Engineer: The target is 1-(5-phosphoribosyl)-5-[(5-phosphoribosylamino)methylideneamino] imidazole-4-carboxamide isomerase: MKLYPAIDLLNGKSVRLTQGDYDQVSLTEDPLYQAQRLTDAGFAHLHLVDLDGARAQRPINRTVITRIREQTSAFIELGGGIRTLAAMEIYLTIGIDRLILGSAAVSDPDLVEQAIARFGSNRIAVGIDTRAGKVATNGWLTTSQQTANALLTAMQQRGVTTFIVTDIAKDGMMQGPNAQLLADLQQAMPQATIIASGGISLLADLHRLQTAGIQAAIIGKAWQTGAIELAMLKQMEG

The starting design is a 76-residue minibinder: MSGFKLESLEEGDPELTFRYRDGEHELIVKIYKDKAIAILNGGSVIVFDREDFPNPKEQPDKVMFTALYLFRIRQR

In silico complex, binder last:
């Protein structure tokens, strides 16, 4: 199973979650140190999010992203504020391996086709947020009537081959990954890569995803809090 | 990204209270001397270091954005 440990970038720093009576957040963690820890542990893939870029709807943290690219040979996928072919070219030129189009893919599907035509389908992933099998939009708080299946199969017809599917628990409650949703999507799109995101807090969650036929997952909170040790996560990669 | 808009900003105890609304959704950020607390829809809570919100009274959109995105990444 391919594992993509996540690093979230804000103001040139990275976010760290610590478990306590409440979730505790630090916005002052060193993203280069985090990336080095992950590559020293042997992870071949990284998932980066430019949170400032998501807010500004344009690249913001290019300097730190470039430095992460320079210090590792890992496969790097990147999302956050990528809404134009020019922005895509900037990141691909510095050596980012795959770009993640989120809300831009929903609002401007012609941009997705143009990106695939120019850069190749292996350089583009589409990420969507879901709640109970429906597409969540507008900052993930609004649930539409559109099913995730209908949206993603339509995007596959436009040439998309890699999908990141985030399952958002109602009211923020963690209930494990939605393995049935992901299995249904994978069955509908047998040639596509489905990358699971959300609800992963235990190694058993990864085993459930693997049993459902899912070959890739993003790991955020679980590695950042130490709920799953990096060595144990690495053993799941194979 | 978000349809949240600042509904009110109150000074006192706690030092500052920001209230944002997007239809039925409510975000409250309370700034204390040594910490900040974000509350989404009266149930989800995240605690921040006070330093995560520099000059918060002058930057209400940044306060909102920081809190909302951390609720989202917590899901992951």
């Amino acid at each position: 199973m391919k594992l993509y440990p996540a690093i979230d970038l804000l103001n040139g720093k990275s976010v760290r979650l610590t478990q306590g009576d409440y979730d505790q957040v630090s916005l002052t963690e060193d993203p280069l140190y985090q990336a080095q820890r992950l590559t020293d542990a042997g992870f071949a893939h990284l998932h980066l999010v430019d949170l400032d870029g998501a807010r500004a709807q344009r690249p913001i943290n290019r300097t730190v992203i470039t430095r992460i690219r320079e210090q590792t040979s890992a496969f790097i996928e990147l999302g956050g504020g990528i809404r134009t072919l020019a922005a895509m070219e900037i990141y691909l030129t510095i050596g980012i391996d795959r770009l993640i189009l989120g809300s831009a893919a929903v609002s401007d599907p012609d941009l997705v086709e143009q990106a695939i035509a120019r850069f190749g389908s292996n350089r583009i992933a589409v990420g969507i947020d879901t709640r109970a099998g429906k597409v969540a939009t507008n900052g993930w708080l609004t649930t539409s009537q559109q099913t995730a299946n209908a949206l993603l199969t339509a995007m596959q017809q436009r040439g998309v081959t890699t999908f990141i599917v985030t399952d958002i628990a109602k009211d923020g409650m963690m209930q494990g990954p939605n393995a049935q949703l992901l299995a249904d999507l994978q069955q509908a799109m047998p040639q596509a890569t489905i990358i699971a995101s959300g609800g992963i807090s235990l190694l058993a969650d990864l085993h459930r995803l693997q049993t459902a036929g899912i070959q890739a997952a993003i790991i955020g909170k679980a590695w950042q809090t130490g709920a799953i040790e990096l060595a144990m996560l690495k053993q799941m990669e194979g | 990204m978000s349809g949240f808009k600042l509904e009110s900003l109150e000074e006192g105890d706690p030092e500052l209270t920001f209230r944002y609304r997007d239809g039925e959704h409510e975000l409250i950020v309370k700034i204390y001397k040594d910490k900040a607390i974000a509350i989404l829809n009266g149930g989800s809570v995240i605690v921040f270091d006070r330093e995560d919100f520099p000059n918060p009274k002058e930057q209400p959109d940044k306060v909102m954005f920081t809190a909302l995105y951390l609720f989202r990444i917590r899901q992951r």

What does the site look like?

Analyst: A binder strand pairs with the target backbone at Asp23 and Val25. The binder's helix and tail meet hydrophobic target residues, including Val15, Leu51 and Trp140, and the acidic Asp8 and Asp129. All structures and binding changes here are predictions, not measurements.

Engineer: The first round swaps binder Tyr69 to Ala and Arg72 to Tyr. Tyr69 rests on target Leu51 and Ala54, while Arg72 touches Trp140 and forms a salt bridge with Asp129. What happens?

Analyst: The variant outperforms the start in silico and becomes the template, the design that further swaps build on. Ala69 touches target Leu10. Tyr72 hydrogen-bonds to Asp129 and lies against Trp140 and Ile168. Its hydroxyl and ring may suit this mixed polar and greasy patch, though either swap could be responsible.

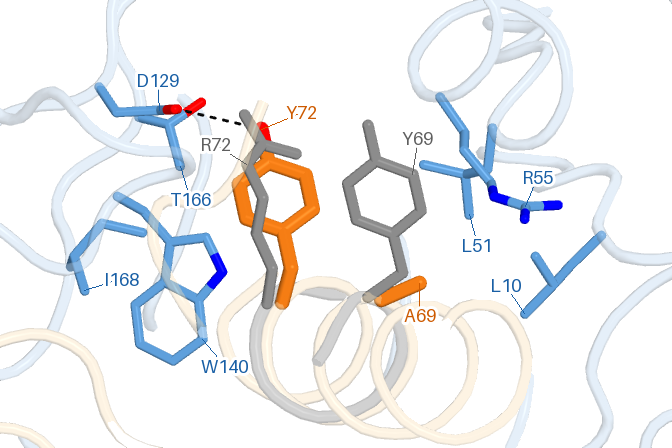
Binder Tyr69 to Ala and Arg72 to Tyr, with old side chains gray, new ones orange and target residues, including Leu10, Asp129 and Trp140, blue. Dashes in these pictures mark polar contacts in a single prediction; only those that persist from model to model count as bonds in the text.

Engineer: What about Phe65 to Leu with Arg76 to Val? Phe65 contacts target Leu10, Leu51 and Arg55, and Arg76 pairs with Asp8 beside Ser197 and Ile218.

Analyst: This underperforms badly in silico, with no reliable pose. Valine cannot pair with target Asp8, a plausible cost, but losing the aromatic ring may also matter.

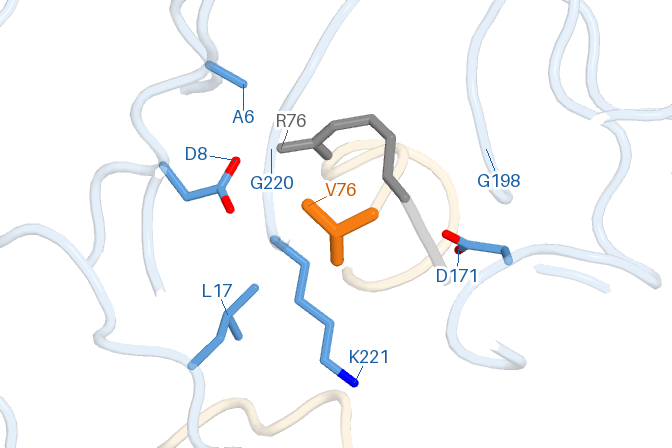
Binder Arg76 to Val, with target Ala6, Asp8 and Gly220.

Engineer: And Leu40 to Ala with Arg76 to His? The leucine, on a strand, touches target Leu141, and the arginine again holds Asp8.

Analyst: The pair is expected to reduce affinity. Its pose is uncertain, but histidine, shorter and mostly neutral, probably replaces the salt bridge poorly. Alanine may give up packing too.

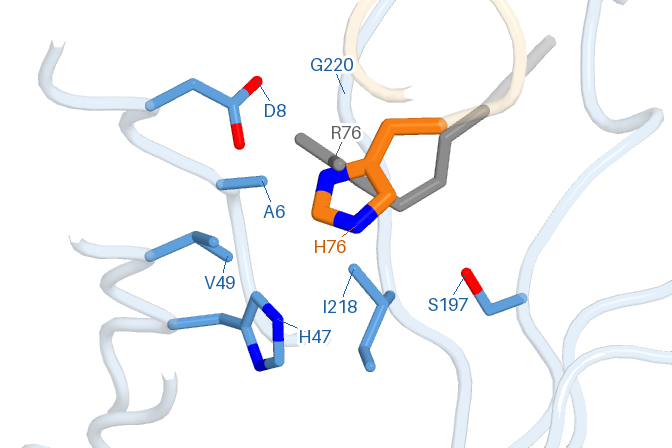
Binder Arg76 to His, with target Asp8, Ser197 and Ile218.

Engineer: In the binder's strands, take Asp22 to Tyr and Phe48 to Ile. Asp22 hydrogen-bonds to target Asn138, and Phe48 leans on Val25.

Analyst: These are expected to enhance affinity, and both join the template. Binder Tyr22 keeps the hydrogen bond and adds packing against target Asn138, while Ile48 only grazes Val25. The added ring contact may help, but neither swap is tested alone.

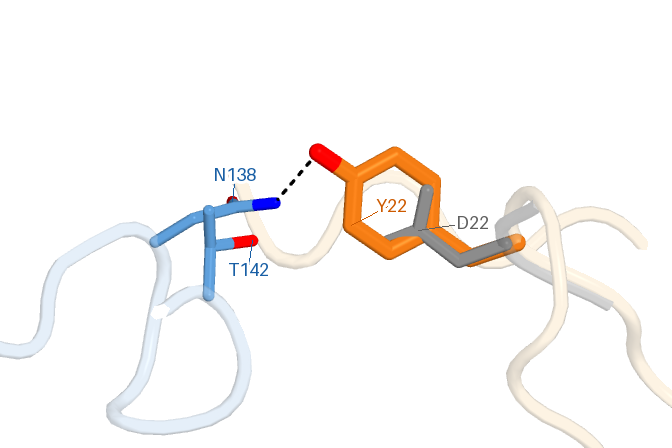
Binder Asp22 to Tyr, with target Asn138 and Thr142.

Engineer: In the helix, how do Tyr72 to Arg and Ile73 to Leu fare? Tyr72 meets target Asp129, Trp140 and Ile168, and Ile73 meets Asp8, Val15 and Leu51.

Analyst: They underperform in silico. Arg72 regains its salt bridge but loses target Ile168, and Leu73 keeps the same neighbors. Lost ring packing or leucine's different branching could explain it.

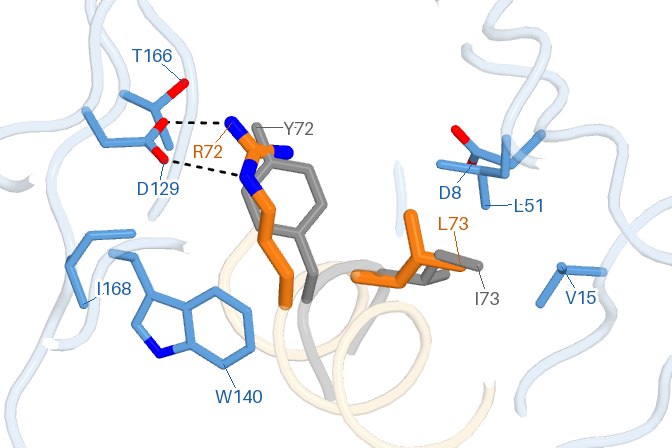
Binder Tyr72 to Arg and Ile73 to Leu, with target Val15, Asp129 and Ile168.

Engineer: Consider Phe65 to Asp and Leu70 to Asp. Phe65 sits against target Leu10, Leu51 and Arg55, and Leu70 against Val25 and Leu27.

Analyst: Together they are expected to reduce affinity sharply. No dependable pose emerges, but burying carboxylates against largely hydrophobic surfaces is probably costly.

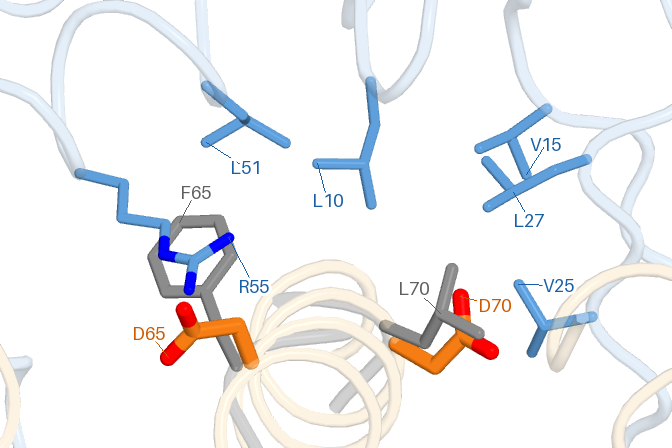
Binder Phe65 to Asp and Leu70 to Asp, overlaid on the template's pose, with target Val25, Leu27 and Leu51.

Engineer: What of Ile73 to Leu with Gln75 to Asn? Ile73 contacts target Asp8, Val15 and Leu51, while Gln75 only brushes residues such as Ile168 and Gly172.

Analyst: In silico, this underperforms the template. Leu73 keeps its partners and Asn75 bonds to the backbone of target Gly172, but binder Arg74 loses its hold on Gly172 and Leu17. The helix may fit less well, through either swap.

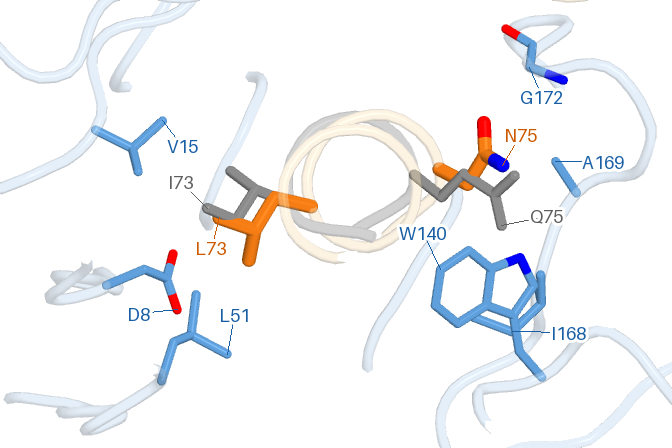
Binder Ile73 to Leu and Gln75 to Asn, with target Asp8, Val15 and Gly172.

Engineer: Next are Lys62 to Ser and Tyr72 to Arg. Lys62 hardly reaches target Asn11 and Arg55, and Tyr72 occupies the patch around Asp129.

Analyst: The swaps are expected to reduce affinity. Ser62 stays peripheral, and Arg72 again pairs with target Asp129 without packing against Ile168. That pattern suggests the ring is worth more than the charge, though position 72 never changes alone.

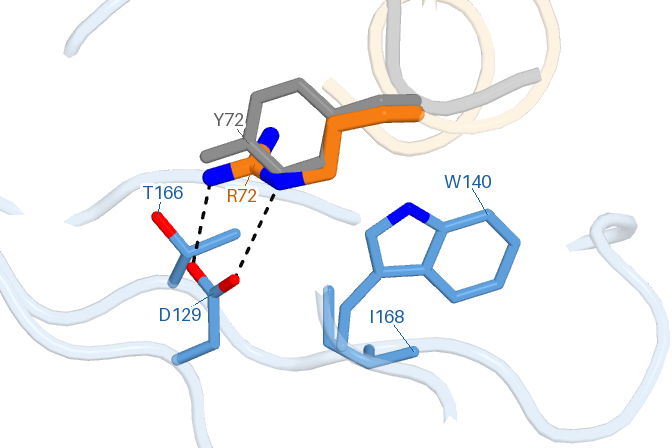
Binder Tyr72 to Arg, with target Asp129, Trp140 and Ile168.

Engineer: How about Val47 to Trp? This valine's backbone pairs with target Asp23 and Val25, and it touches Gln24.

Analyst: Tryptophan underperforms in silico. It keeps those contacts and adds target Tyr22, but binder Arg74 loses Leu17 and Gly172. The extra bulk may disturb the neighboring fit.

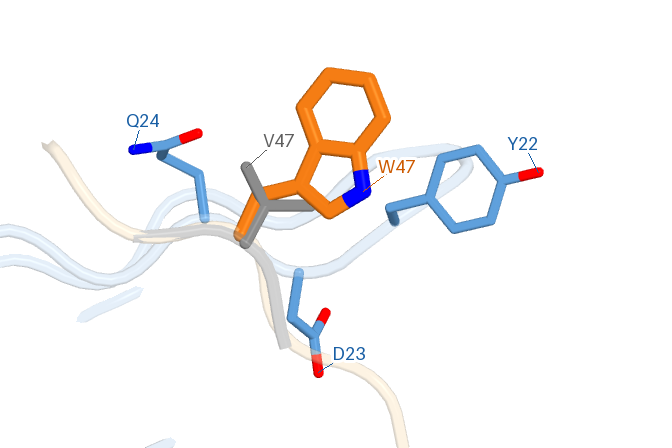
Binder Val47 to Trp, with target Tyr22, Asp23 and Gln24.

Engineer: Then comes Arg74 to Asp. The arginine forms a salt bridge with target Asp23, touches Leu17 and Val25, and bonds to the Gly172 backbone.

Analyst: Predicted affinity is about unchanged, and the template stays. Asp74 sits near the like-charged target Asp23 but gains a salt bridge with Lys221, which may compensate. This also cautions against blaming earlier setbacks on Arg74's lost contacts.

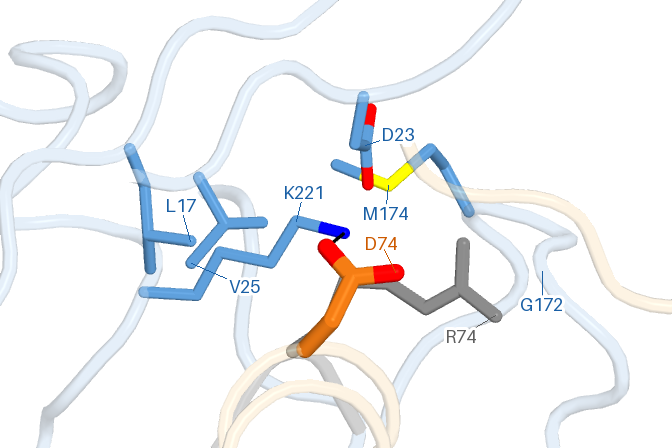
Binder Arg74 to Asp, with target Asp23 and Lys221.

Engineer: What does Ile73 to Tyr do, in the space among target Asp8, Val15 and Leu51?

Analyst: It underperforms by a wide margin in silico. Tyr73 trades target Leu51 for Leu17 and hydrogen-bonds to Gln224. The long, polar-tipped ring probably fits poorly where compact isoleucine sits well.

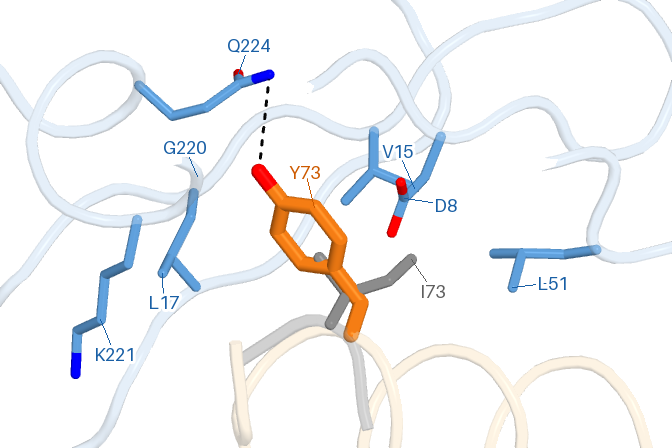
Binder Ile73 to Tyr, with target Val15, Leu17, Leu51 and Gln224.

Engineer: And Val45 to Ile, where the binder's pairing strand rests on target Tyr22?

Analyst: The two perform about equally in silico, so valine stays. Ile45 touches the same ring, which apparently accepts either side chain. Binder Tyr72 loses its hydrogen bond to target Asp129 without evident cost.

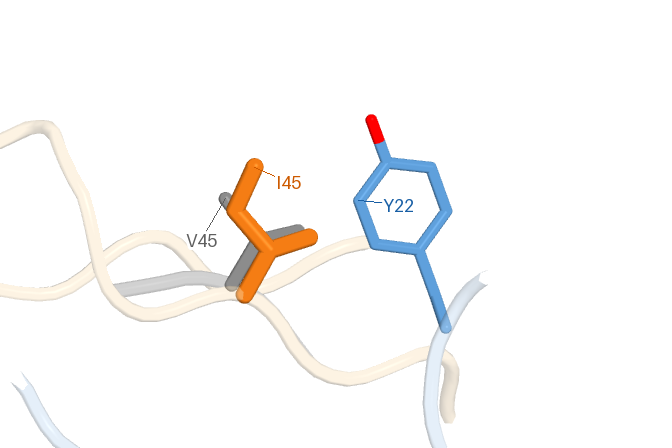
Binder Val45 to Ile, with target Tyr22.

Engineer: This round has Thr66 to Trp and Phe71 to Ile. Thr66 skims target Leu10, Asn11 and Leu27, and Phe71 lies against Trp140.

Analyst: The combination is expected to reduce affinity. Trp66 presses on target Leu10 and Ile71 still reaches Trp140. Crowding at 66 or lost contact between aromatic rings at 71 could be the cause.

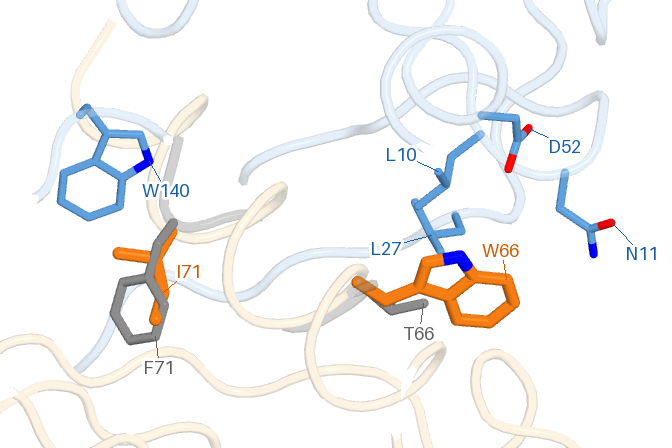
Binder Thr66 to Trp and Phe71 to Ile, with target Leu10 and Trp140.

Engineer: What about Val47 to Thr with Arg74 to Tyr? Val47 runs along target Asp23 through Val25, and Arg74 engages Asp23, Leu17, Val25 and Gly172.

Analyst: The variant roughly matches the template in silico and is not kept. Threonine, shaped like valine, preserves the strand pairing. Tyr74 hydrogen-bonds to target Asp23 and touches Val25 and Lys221, again suggesting an adaptable position.

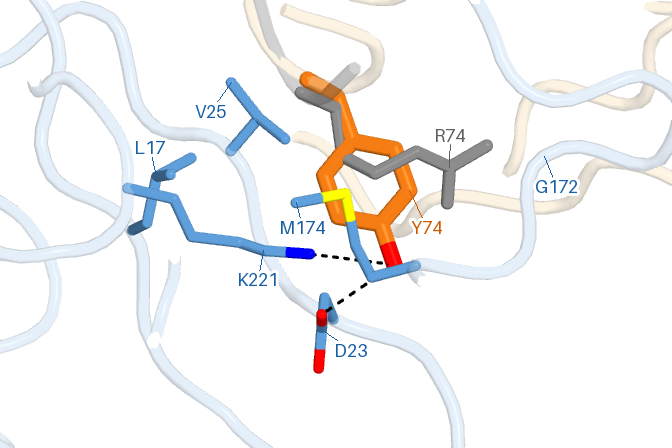
Binder Arg74 to Tyr, with target Asp23, Val25 and Lys221.

Engineer: In a binder loop, take Asp52 to Ile. The aspartate touches target Leu27 and hydrogen-bonds to its backbone.

Analyst: Isoleucine outperforms in silico and enters the template. It lies across target Val25, Ser26 and Leu27, and its backbone bonds to Asn11. Binder Asp49 also gains a backbone bond with target Val25. Covering this mostly hydrophobic stretch probably helps the strands pair.

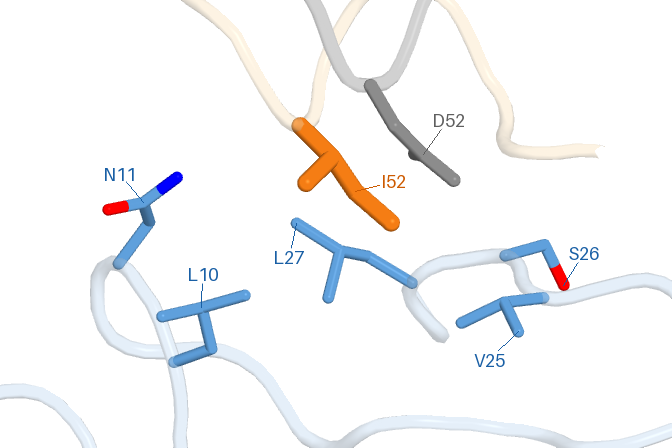
Binder Asp52 to Ile, with target Asn11, Val25, Ser26 and Leu27.

Engineer: And Glu51 to Ile with Ile52 to Ser? Glu51 forms a salt bridge with target Lys13, and Ile52 covers Val25 through Leu27.

Analyst: They are expected to reduce affinity. Ile51 scarcely reaches target Thr28, and Ser52 bonds to the Leu27 backbone. Losing the salt bridge, the hydrophobic cover or both likely accounts for it.

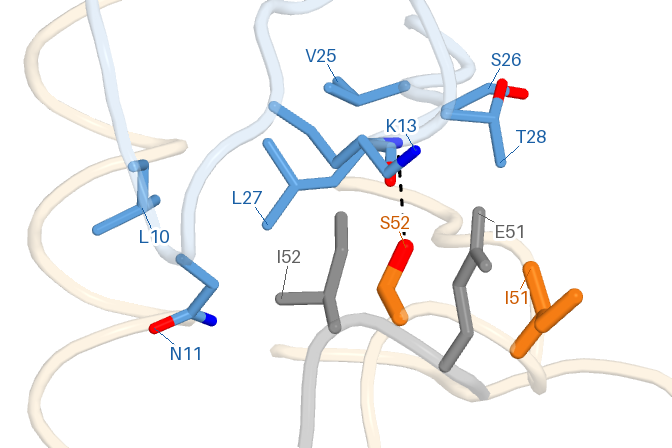
Binder Glu51 to Ile and Ile52 to Ser, with target Lys13, Leu27 and Thr28.

Engineer: Which design comes out on top?

Analyst: The one carrying Asp22 to Tyr, Phe48 to Ile, Asp52 to Ile, Tyr69 to Ala and Arg72 to Tyr. It far outperforms the start in silico, with a confidently predicted interface.

Its sequence is: MSGFKLESLEEGDPELTFRYRYGEHELIVKIYKDKAIAILNGGSVIVIDREIFPNPKEQPDKVMFTALALFYIRQR

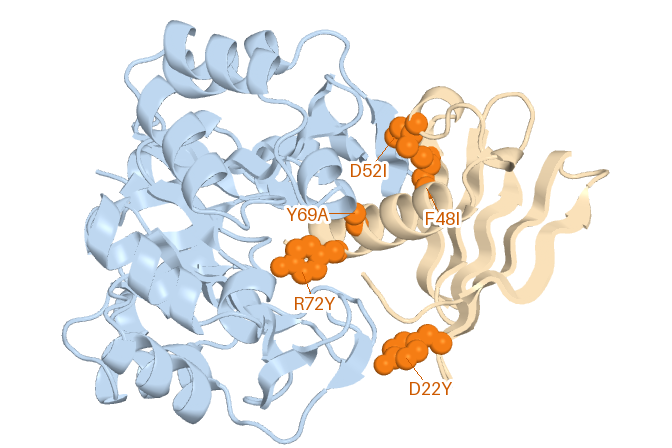
The final complex, with the target pale blue, the binder pale orange and side chains that differ from the start as orange spheres.

Engineer: So what does this target want from a binder?

Analyst: The predictions favor a strand paired with target Asp23 and Val25, with a small branched residue at binder position 47 and a hydrophobic one at 52. In the helix, they favor compact isoleucine at 73.

Less certainly, because the swaps come in pairs, they favor tyrosines at 22 and 72, hydrophobic residues at 65 and 70, phenylalanine at 71 against target Trp140, and arginine at 76 for target Asp8.

Binder position 74 tolerates varied chemistry, and 45 takes valine or isoleucine. The predictions argue against large rings at 47 or 73, acids at 65 and 70 together, and combinations that remove Arg76.